# Stepwise changes to a nanobody against monkeypox virus OPG091

The target was protein OPG091 from monkeypox virus.

Target sequence: MDPVNFIKTYAPRGSIIFINYAMSLTSHLNPSIEKHVGIYYGTLLSEHLVVESTYRKGVRIVPLDRFFEGYLSAKVYMLENIQVMKIAADMSLTLLGIPYGFGHDRMYCFKLVAECYKNAGIDTSSKRILGKDIFLSQNFTDDNRWIKIYDSNNLTFWQIDYLKG

Starting nanobody, numbered sequentially: QVQLQESGGGLVQPGSSLRLSCAASGFTFKLVYMHWVRQAPGKGPEWVSSIFDHPDIKNYATSVKGRFSISRDNPSKTLYLQMNSLRPEDSAVYYCAADQVFEPDYSGGGFDYRGQGTQVTVSS

A model of the two together, with the target as the first chain:
């Protein structure tokens, strides 16, 4: 099952979507290469939407299909507490329009997700890099509160049982 | 076709208020991000504030939070910035800008549309 159809069918609002993209200018500057994250907002005006932060546009909401343009691989994660996830999805709209970047009034993709979930009561750990606290993909994927429900390269038994139940 | 036209700038003293307007035409004023960005001489662009139509969500730069208020009137397709307690460091050319949710964004960076700007000068 492709990731777009999976998300439309099974992913709760607030699910976080990690994507690796084909070549981009940002990937040439970042050792994590082409890693990106968005938060699944759900539907608005019959469209499935994702909130993300991109270098060119900052924090924006886009159609799910556009979010996946040029992807190589994707993973989708959720929390056990669906109400927290709904709150984080709703809070993502409050960050729309903030410019991309690492400064105080700026929002890069992993910080966006961390901020949405902080406002919903979930604190994300960070790494101290050059005297600053920085969020990376590992701060989510290595946190056992986050449950992987989709992997474009593999489907797990836990993922299936959780979604059934 | 798409046009954004700012107005309402001027020369004022510190502590004064100004209200900027931006008249939009040539696109749907629904599901669009509207922004205020300012640029002082010799400096790069500085984001000031953004507003989204649905729902009505507003964000401000820390330097203006509590002093500036962004709003929009969808029937008249007009964006506003109420600037209170103005300081000399608020002196800049103020631009309104727009980004649409459902339009292609591969056009070469920055906002989808931007106005020509209006000058605000705060000096004693």
């Amino acid at each position: 099952m492709d990731p777009v159809n999976f998300i439309k069918t099974y992913a709760p609002r607030g699910s976080i979507i990690f994507i690796n993209y084909a070549m981009s200018l940002t990937s040439h500057l970042n050792p994590s290469i082409e890693k990106h994250v968005g938060i699944y907002y759900g539907t608005l005006l019959s469209e499935h939407l994702v909130v993300e932060s991109t270098y060119r546009k900052g924090v924006r909401i886009v159609p799910l299909d556009r979010f996946f343009e040029g992807y190589l691989s994707a993973k989708v994660y959720m929390l056990e507490n669906i109400q927290v996830m709904k709150i984080a999805a709703d809070m993502s709209l409050t960050l729309l329009g903030i410019p991309y970047g690492f400064g105080h009034d700026r929002m890069y993709c992993f910080k966006l997700v961390a901020e949405c979930y902080k406002n919903a009561g979930i604190d994300t750990s960070s790494k101290r890099i050059l005297g600053k606290d920085i969020f990376l993909s590992q701060n989510f994927t290595d946190d056992n509160r986050w449950i992987k429900i989709y992997d474009s390269n593999n489907l797990t038994f836990w993922q299936i049982d959780y979604l059934k139940g | 076709q798409v046009q954004l036209q700012e107005s309402g700038g001027g020369l004022v003293q510190p502590g004064s208020s100004l209200r900027l307007s931006c008249a939009a035409s040539g696109f749907t004023f629904k599901l669009v991000y509207m922004h205020w960005v300012r640029q002082a001489p010799g400096k790069g662009p500085e984001w000031v504030s953004s507003i989204f139509d649905h729902p009505d969500i507003k964000n401000y730069a820390t330097s203006v939070k509590g002093r500036f208020s962004i709003s929009r009137d969808n029937p008249s397709k007009t964006l506003y910035l109420q600037m209170n307690s103005l300081r000399p460091e608020d002196s800049a050319v103020y631009y309104c800008a727009a980004d649409q949710v459902f339009e292609p964004d591969y056009s070469g960076g920055g906002f989808d549309y931007r106005g020509q700007g209006t000058q605000v000068t705060v000096s004693s």

All structures and binding outcomes here were computed rather than measured.

## Mutant 1: His54Tyr, Ile57Val, Val101Ile

Modeling suggested that these changes left binding as poor as at the start. Neither nanobody could be placed reliably on the target, so no contacts explained the result.

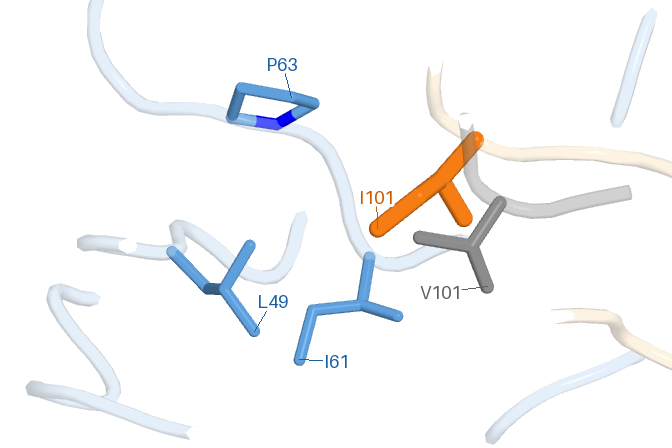
Val101Ile near target Leu49, Ile61 and Pro63, with the old side chain gray, the new one orange and target residues blue. Dashes in these pictures mark polar contacts in a single prediction; some don't hold up in repeat predictions, and the text doesn't count them.

## Mutant 2: Asn59Phe, Asp105Arg

Predicted binding was on a par with the start. An aromatic ring in CDR2 and a charge reversal in CDR3 left the binding mode uncertain.

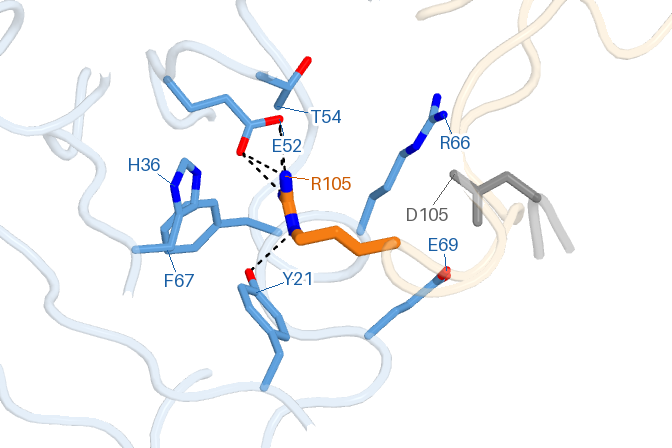
Asp105Arg near target Glu52, Arg66 and Glu69, with the old binder overlaid on the new pose.

## Mutant 3: His35Thr, Asn59Val, Val101Ser, Asp105Gln

With these changes, computed binding stayed poor. Altering all three CDR loops produced no dependable complex.

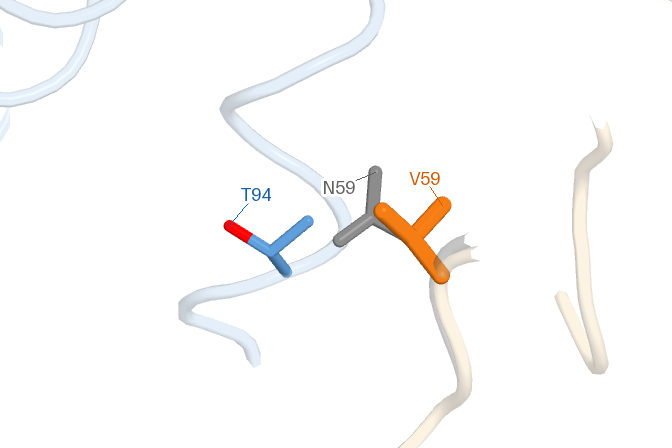
Asn59Val near target Thr94, with the old binder superimposed.

## Mutant 4: Val101Arg, Asp105Glu, Gly110His

This mutant showed equally poor predicted binding. Larger polar side chains in CDR3 did not settle its placement, and the start remained the best design so far.

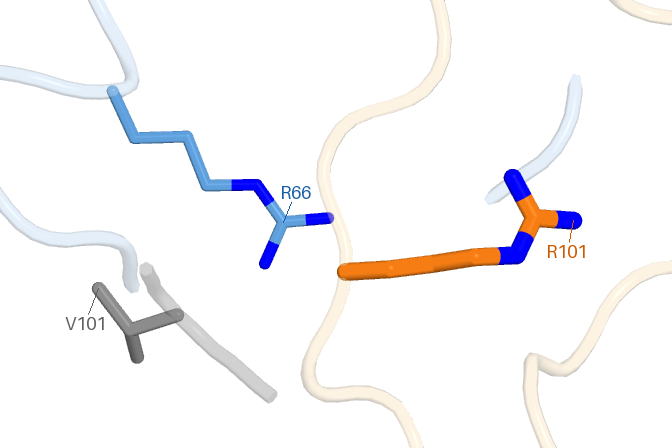
Val101Arg near target Arg66, with the old binder superimposed.

## Mutant 5: Ile57Val, Gly110Pro

The modeled complex suggested that this pair tightened binding. A credible pose emerged, with binder Val57 against target Leu93 and Thr94, and binder Pro110 grazing target Arg56 and Lys57. Proline restricts the backbone and may have steadied CDR3, since Ile57Val had brought no gain with other partners in mutant 1. Neither change was tested alone, and both were carried forward.

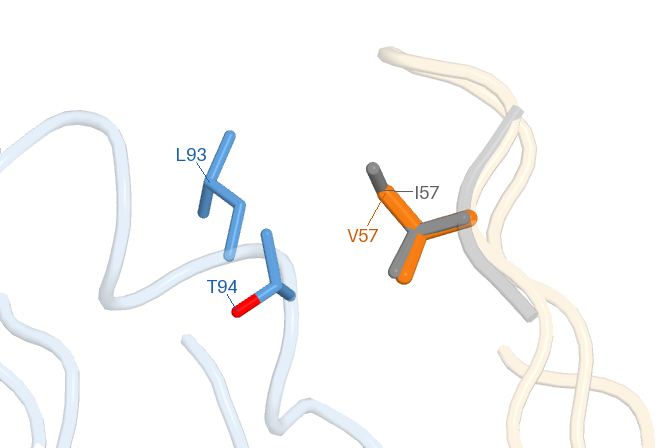
Ile57Val near target Leu93 and Thr94.

## Mutant 6: Leu31Asn, Tyr33Val, His54Tyr, Asp56Asn

The predicted result was a loss relative to mutant 5. Binder Leu31 and His54 had rested on target Leu44, while binder Tyr33 had hydrogen-bonded to the backbone of target Ile61. Afterward the pose became unreliable, perhaps because too much nonpolar surface was removed.

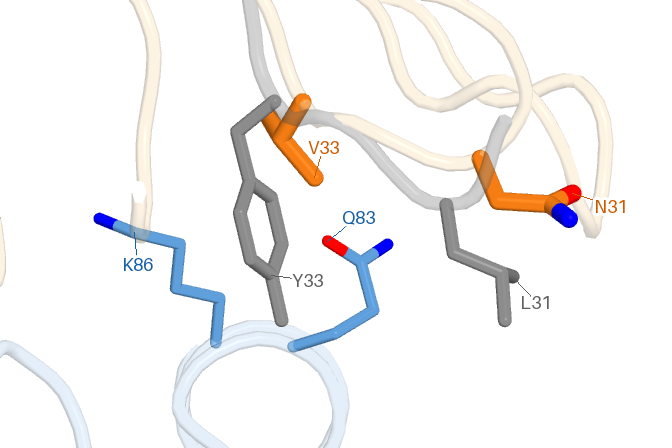
Tyr33Val and Leu31Asn near target Gln83 and Lys86, with the old binder superimposed.

## Mutant 7: Phe52Leu, Val101Ile, Tyr106Asp, Phe111Tyr

With these changes, predicted binding improved greatly over mutant 5. Binder Tyr106 had lacked a lasting contact, whereas Asp106 formed salt bridges with target Arg60 and Arg66 and a backbone hydrogen bond to target Arg56. Binder Leu52 retained phenylalanine's contacts with target Ile61 and Leu96 and added Leu93. Binder Ile101 and Tyr111 touched the target only lightly.

A carboxylate meeting two arginines was a plausible source of the gain, although no change was isolated. All four were kept.

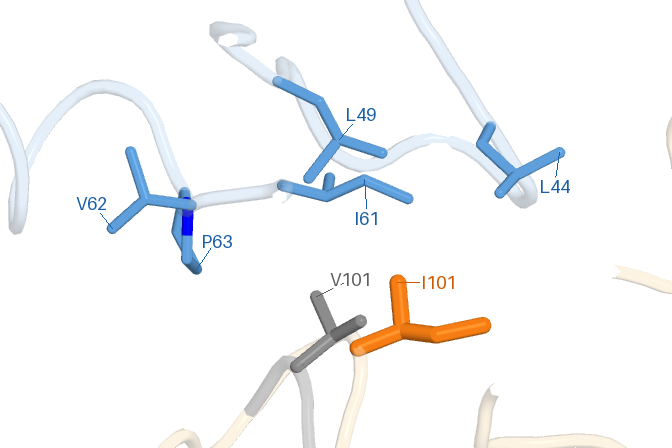
Val101Ile near target Leu49, Ile61 and Pro63.

## Mutant 8: Leu31Asn, Tyr33Val, Leu52Phe, Pro55Arg

This mutant showed far poorer predicted binding than mutant 7, and its placement was uncertain. Binder Leu52 and Pro55 had both leaned on target Leu93, a nonpolar spot probably ill suited to a charged arginine.

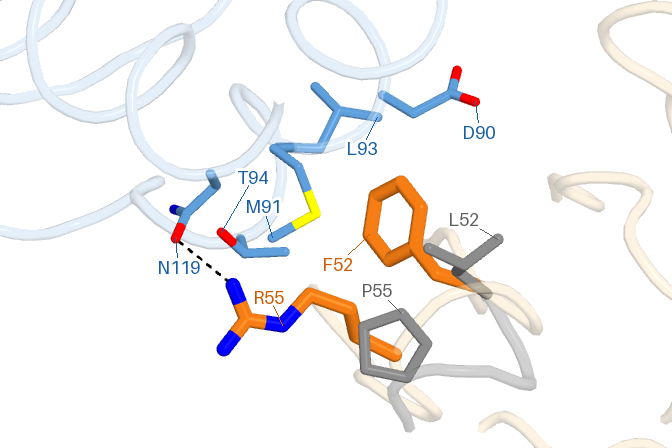
Leu52Phe and Pro55Arg near target Asp90, Leu93 and Thr94, with the old binder superimposed.

## Mutant 9: Phe102Met, Pro104Gln, Asp112Gln

The model suggested that binding was about the same as for mutant 7, which stayed the best design so far. The salt bridges from binder Asp99 and Asp112 to target Lys57 disappeared. However, binder Gln104 hydrogen-bonded to the backbone of target Ile61, and binder Leu31 settled against target Leu44 and Leu45, possibly offsetting the loss.

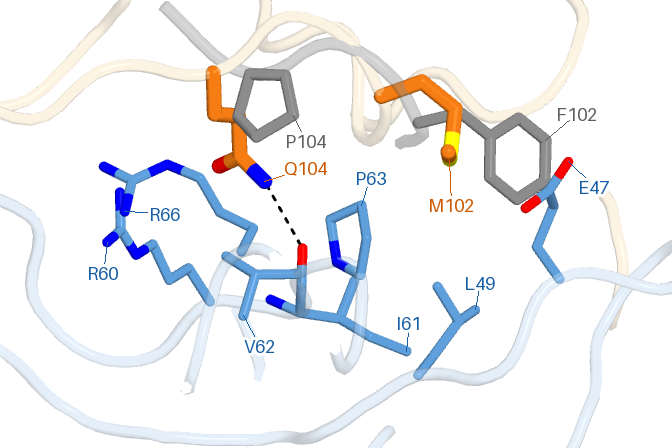
Phe102Met and Pro104Gln near target Glu47, Ile61 and Pro63.

## Mutant 10: His54Tyr, Lys58Thr

The computed result was a loss against mutant 7. Binder Tyr54 met target Leu44 more fully than histidine had, and binder position 58 had no stable contact before or after. The contacts did not explain the decline.

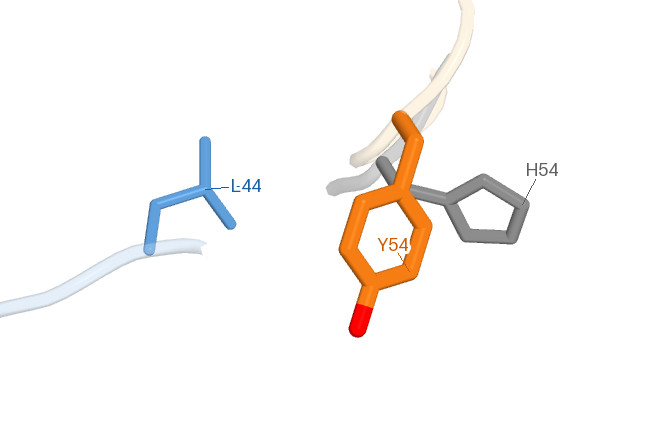
His54Tyr near target Leu44.

## Mutant 11: His54Tyr, Glu103Pro, Pro104Glu

Here predicted binding suffered badly relative to mutant 7. Binder Pro104 had nestled against target Pro63 and Arg66, but Glu104 only brushed Arg66, despite their opposite charges. Losing that fit may have outweighed the new backbone hydrogen bond from binder Pro103 to the same arginine.

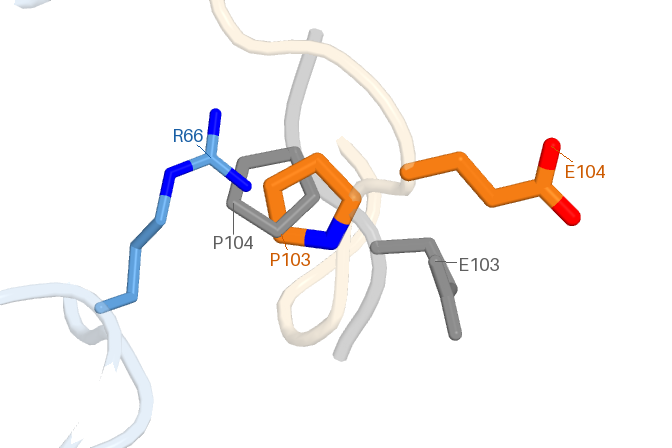
Pro104Glu and Glu103Pro near target Arg66, with the old binder superimposed.

## Mutant 12: His54Tyr, Phe102Thr, Gly108Asp

This mutant showed poorer modeled binding than mutant 7. Binder Phe102 had spanned target Leu45, Glu47 and Leu49, while the smaller threonine reached only Glu47. Binder Pro104 also lost its hold on target Arg66. These losses may have cost more than binder Tyr54 gained on target Leu44 and Leu45.

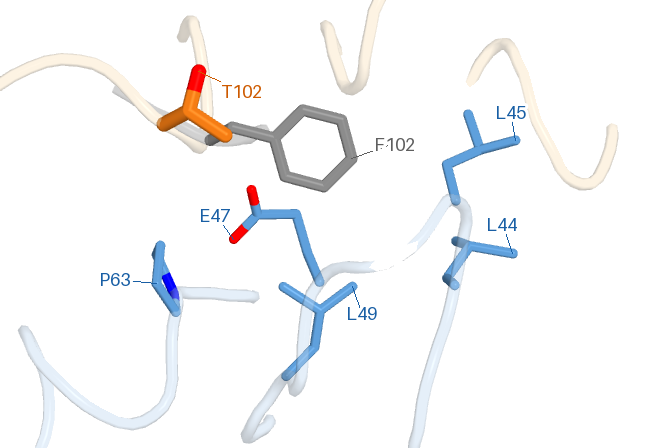
Phe102Thr near target Leu45, Glu47 and Leu49.

## Mutant 13: His54Trp, Pro55Val, Asp106Tyr

The modeled complex suggested much looser binding than for mutant 7. Neutral Tyr106 on the binder gave up the salt bridges to target Arg60 and Arg66, and binder Val55 only skimmed target Leu93, where proline had sat snugly. Either could have contributed.

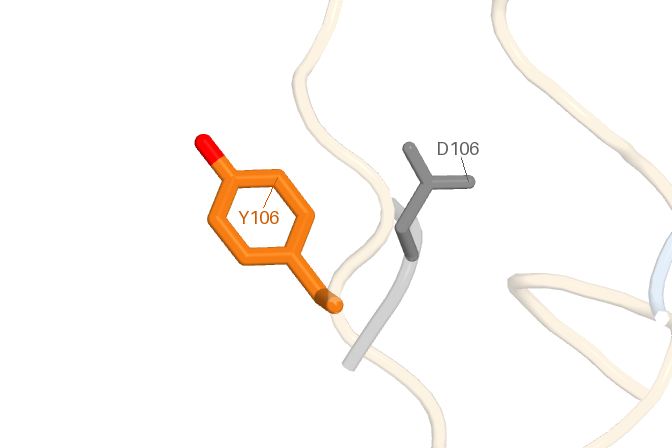
Asp106Tyr with the old binder superimposed and no target residue near enough to draw.

## Mutant 14: Tyr33Val, His54Tyr, Glu103Pro

The predicted result was a gain over mutant 7. Binder Val33 and Pro103 made no lasting contacts, but their predecessors had made only faint ones. Binder Tyr54 and Leu31 now both lay against target Leu44 and Leu45, and binder Pro55 also reached Leu44.

Fuller burial of these leucines may have helped. Yet each change had also appeared in losing mutants, so the benefit seemed to depend on the combination. All three were carried forward.

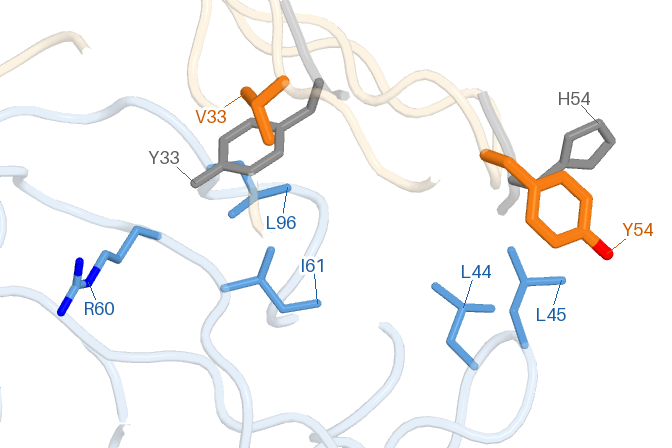
Tyr33Val and His54Tyr near target Leu44, Leu45, Ile61 and Leu96.

## Mutant 15: His35Tyr, Pro110Asp

With this pair, computed binding fell far below that of mutant 14. Both new residues contacted target Arg60, but binder Asp106 ended up near the like-charged target Glu69. Binder Asn59 lost its packing with target Leu95, and binder Thr62 its contacts with target Asp105, suggesting an unfavorable shift of the interface.

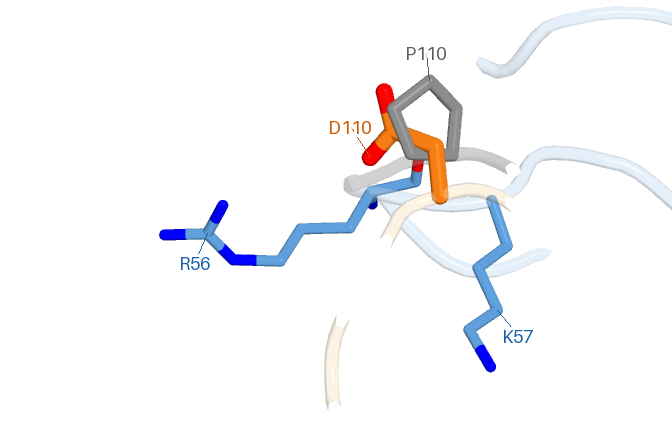
Pro110Asp near target Arg56 and Lys57.

## Mutant 16: Leu31Asn, Tyr54Asp, Pro55Gly, Pro104Asp

This mutant showed far poorer predicted binding than mutant 14, with no trustworthy pose. Binder Leu31, Tyr54 and Pro55 had all covered target Leu44. Polar side chains and glycine were probably poor substitutes there, and removing two prolines may have loosened the loops.

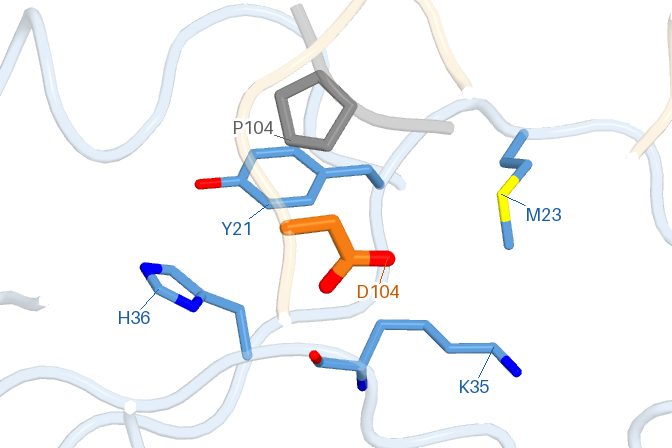
Pro104Asp near target Tyr21, Met23, Lys35 and His36, with the old binder superimposed.

## Mutant 17: Ser50Leu, Pro55Val, Pro110Tyr

Modeling suggested that these changes greatly weakened binding versus mutant 14. Binder Leu50 pressed on target Leu96 and Gly97, but binder Trp47 lost target Ile98 and Pro99, and binder position 55 lost target Leu93. The added bulk may have displaced neighboring contacts.

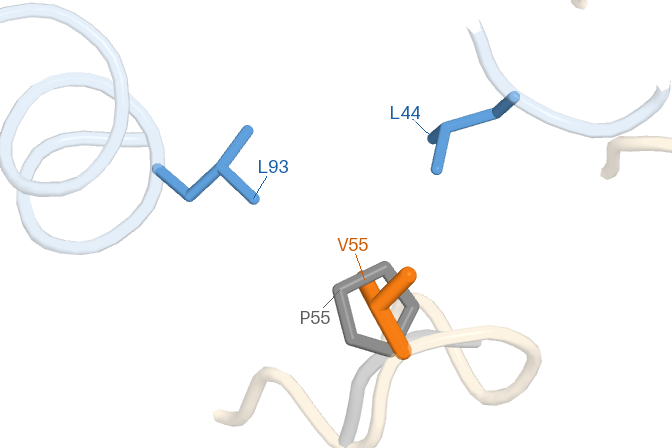
Pro55Val near target Leu44 and Leu93.

## Mutant 18: Leu31Thr, Ile101Met, Asp106Tyr

The predicted result was a large loss relative to mutant 14. Binder Tyr106 traded both arginine salt bridges for a hydrogen bond to target Glu69, again suggesting that charge mattered here. Binder Thr31 also lost target Leu44, and binder Met101 lost target Pro63.

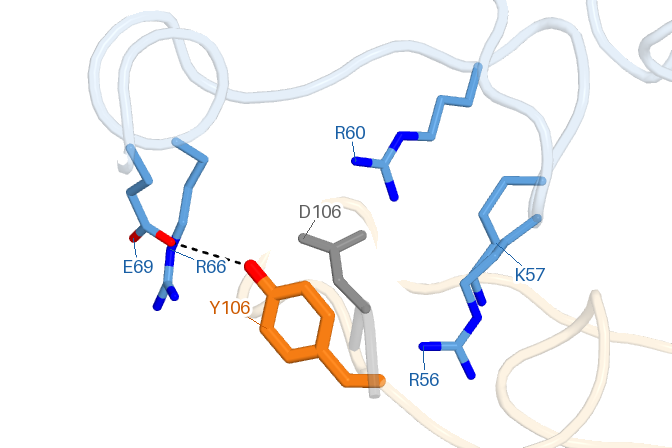
Asp106Tyr near target Arg60, Arg66 and Glu69.

## Mutant 19: Leu52Tyr, Asp99Gln, Ile101Leu

Expected binding suffered severely compared with mutant 14, and the nanobody could no longer be placed reliably. Binder Leu52 had fitted against target Leu93 and Leu96, and binder Asp99 had paired with target Lys57. Crowding by tyrosine or the missing charge could have been responsible.

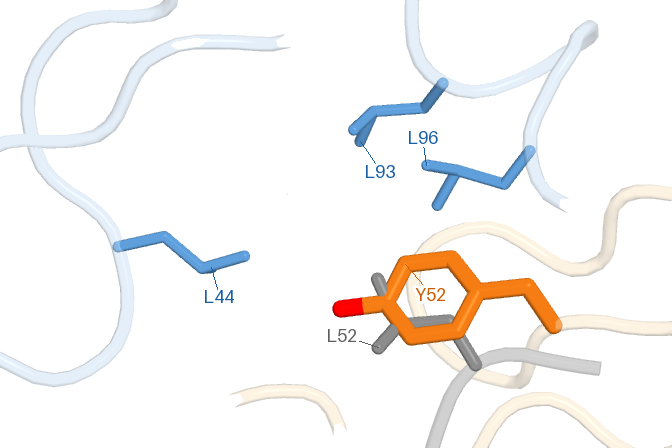
Leu52Tyr near target Leu44, Leu93 and Leu96.

## The resulting design

Mutant 14 was the best overall, with far better predicted binding than the start. It carried Tyr33Val, Phe52Leu, His54Tyr, Ile57Val, Val101Ile, Glu103Pro, Tyr106Asp, Gly110Pro and Phe111Tyr.

Final sequence: QVQLQESGGGLVQPGSSLRLSCAASGFTFKLVVMHWVRQAPGKGPEWVSSILDYPDVKNYATSVKGRFSISRDNPSKTLYLQMNSLRPEDSAVYYCAADQIFPPDDSGGPYDYRGQGTQVTVSS

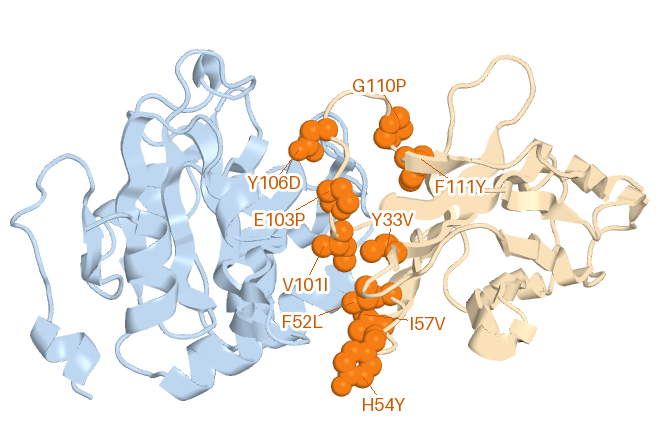
The final complex, with the target pale blue, the binder pale orange and the changed side chains as orange spheres.

## What the predictions favored

The predictions favored hydrophobic cover for the target's leucines. Binder Leu31, Tyr54 and Pro55 covered the target's Leu44 and Leu45 patch, while binder Leu52 and Val57 met the patch around Leu93 and Leu96. Binder Ile101, Phe102 and Pro104 surrounded target Pro63, and framework Trp47 lay along target Gly97 to Pro99.

They also favored acidic CDR3 side chains facing basic residues: binder Asp106 with target Arg60 and Arg66, and binder Asp99 and Asp112 with target Lys57, although the Lys57 bridges appeared replaceable. Neutral polar groups supplied hydrogen bonds, from binder Asn59 to the target backbone at Thr94 to Leu96, and from binder Thr62 to target Asp105.

Because changes always came in groups, the cautions were tentative. In the binder, the predictions argued against polar residues at 31, aromatic rings at 52, acids at 104, tyrosine at 106, and replacing Pro55 or Pro110.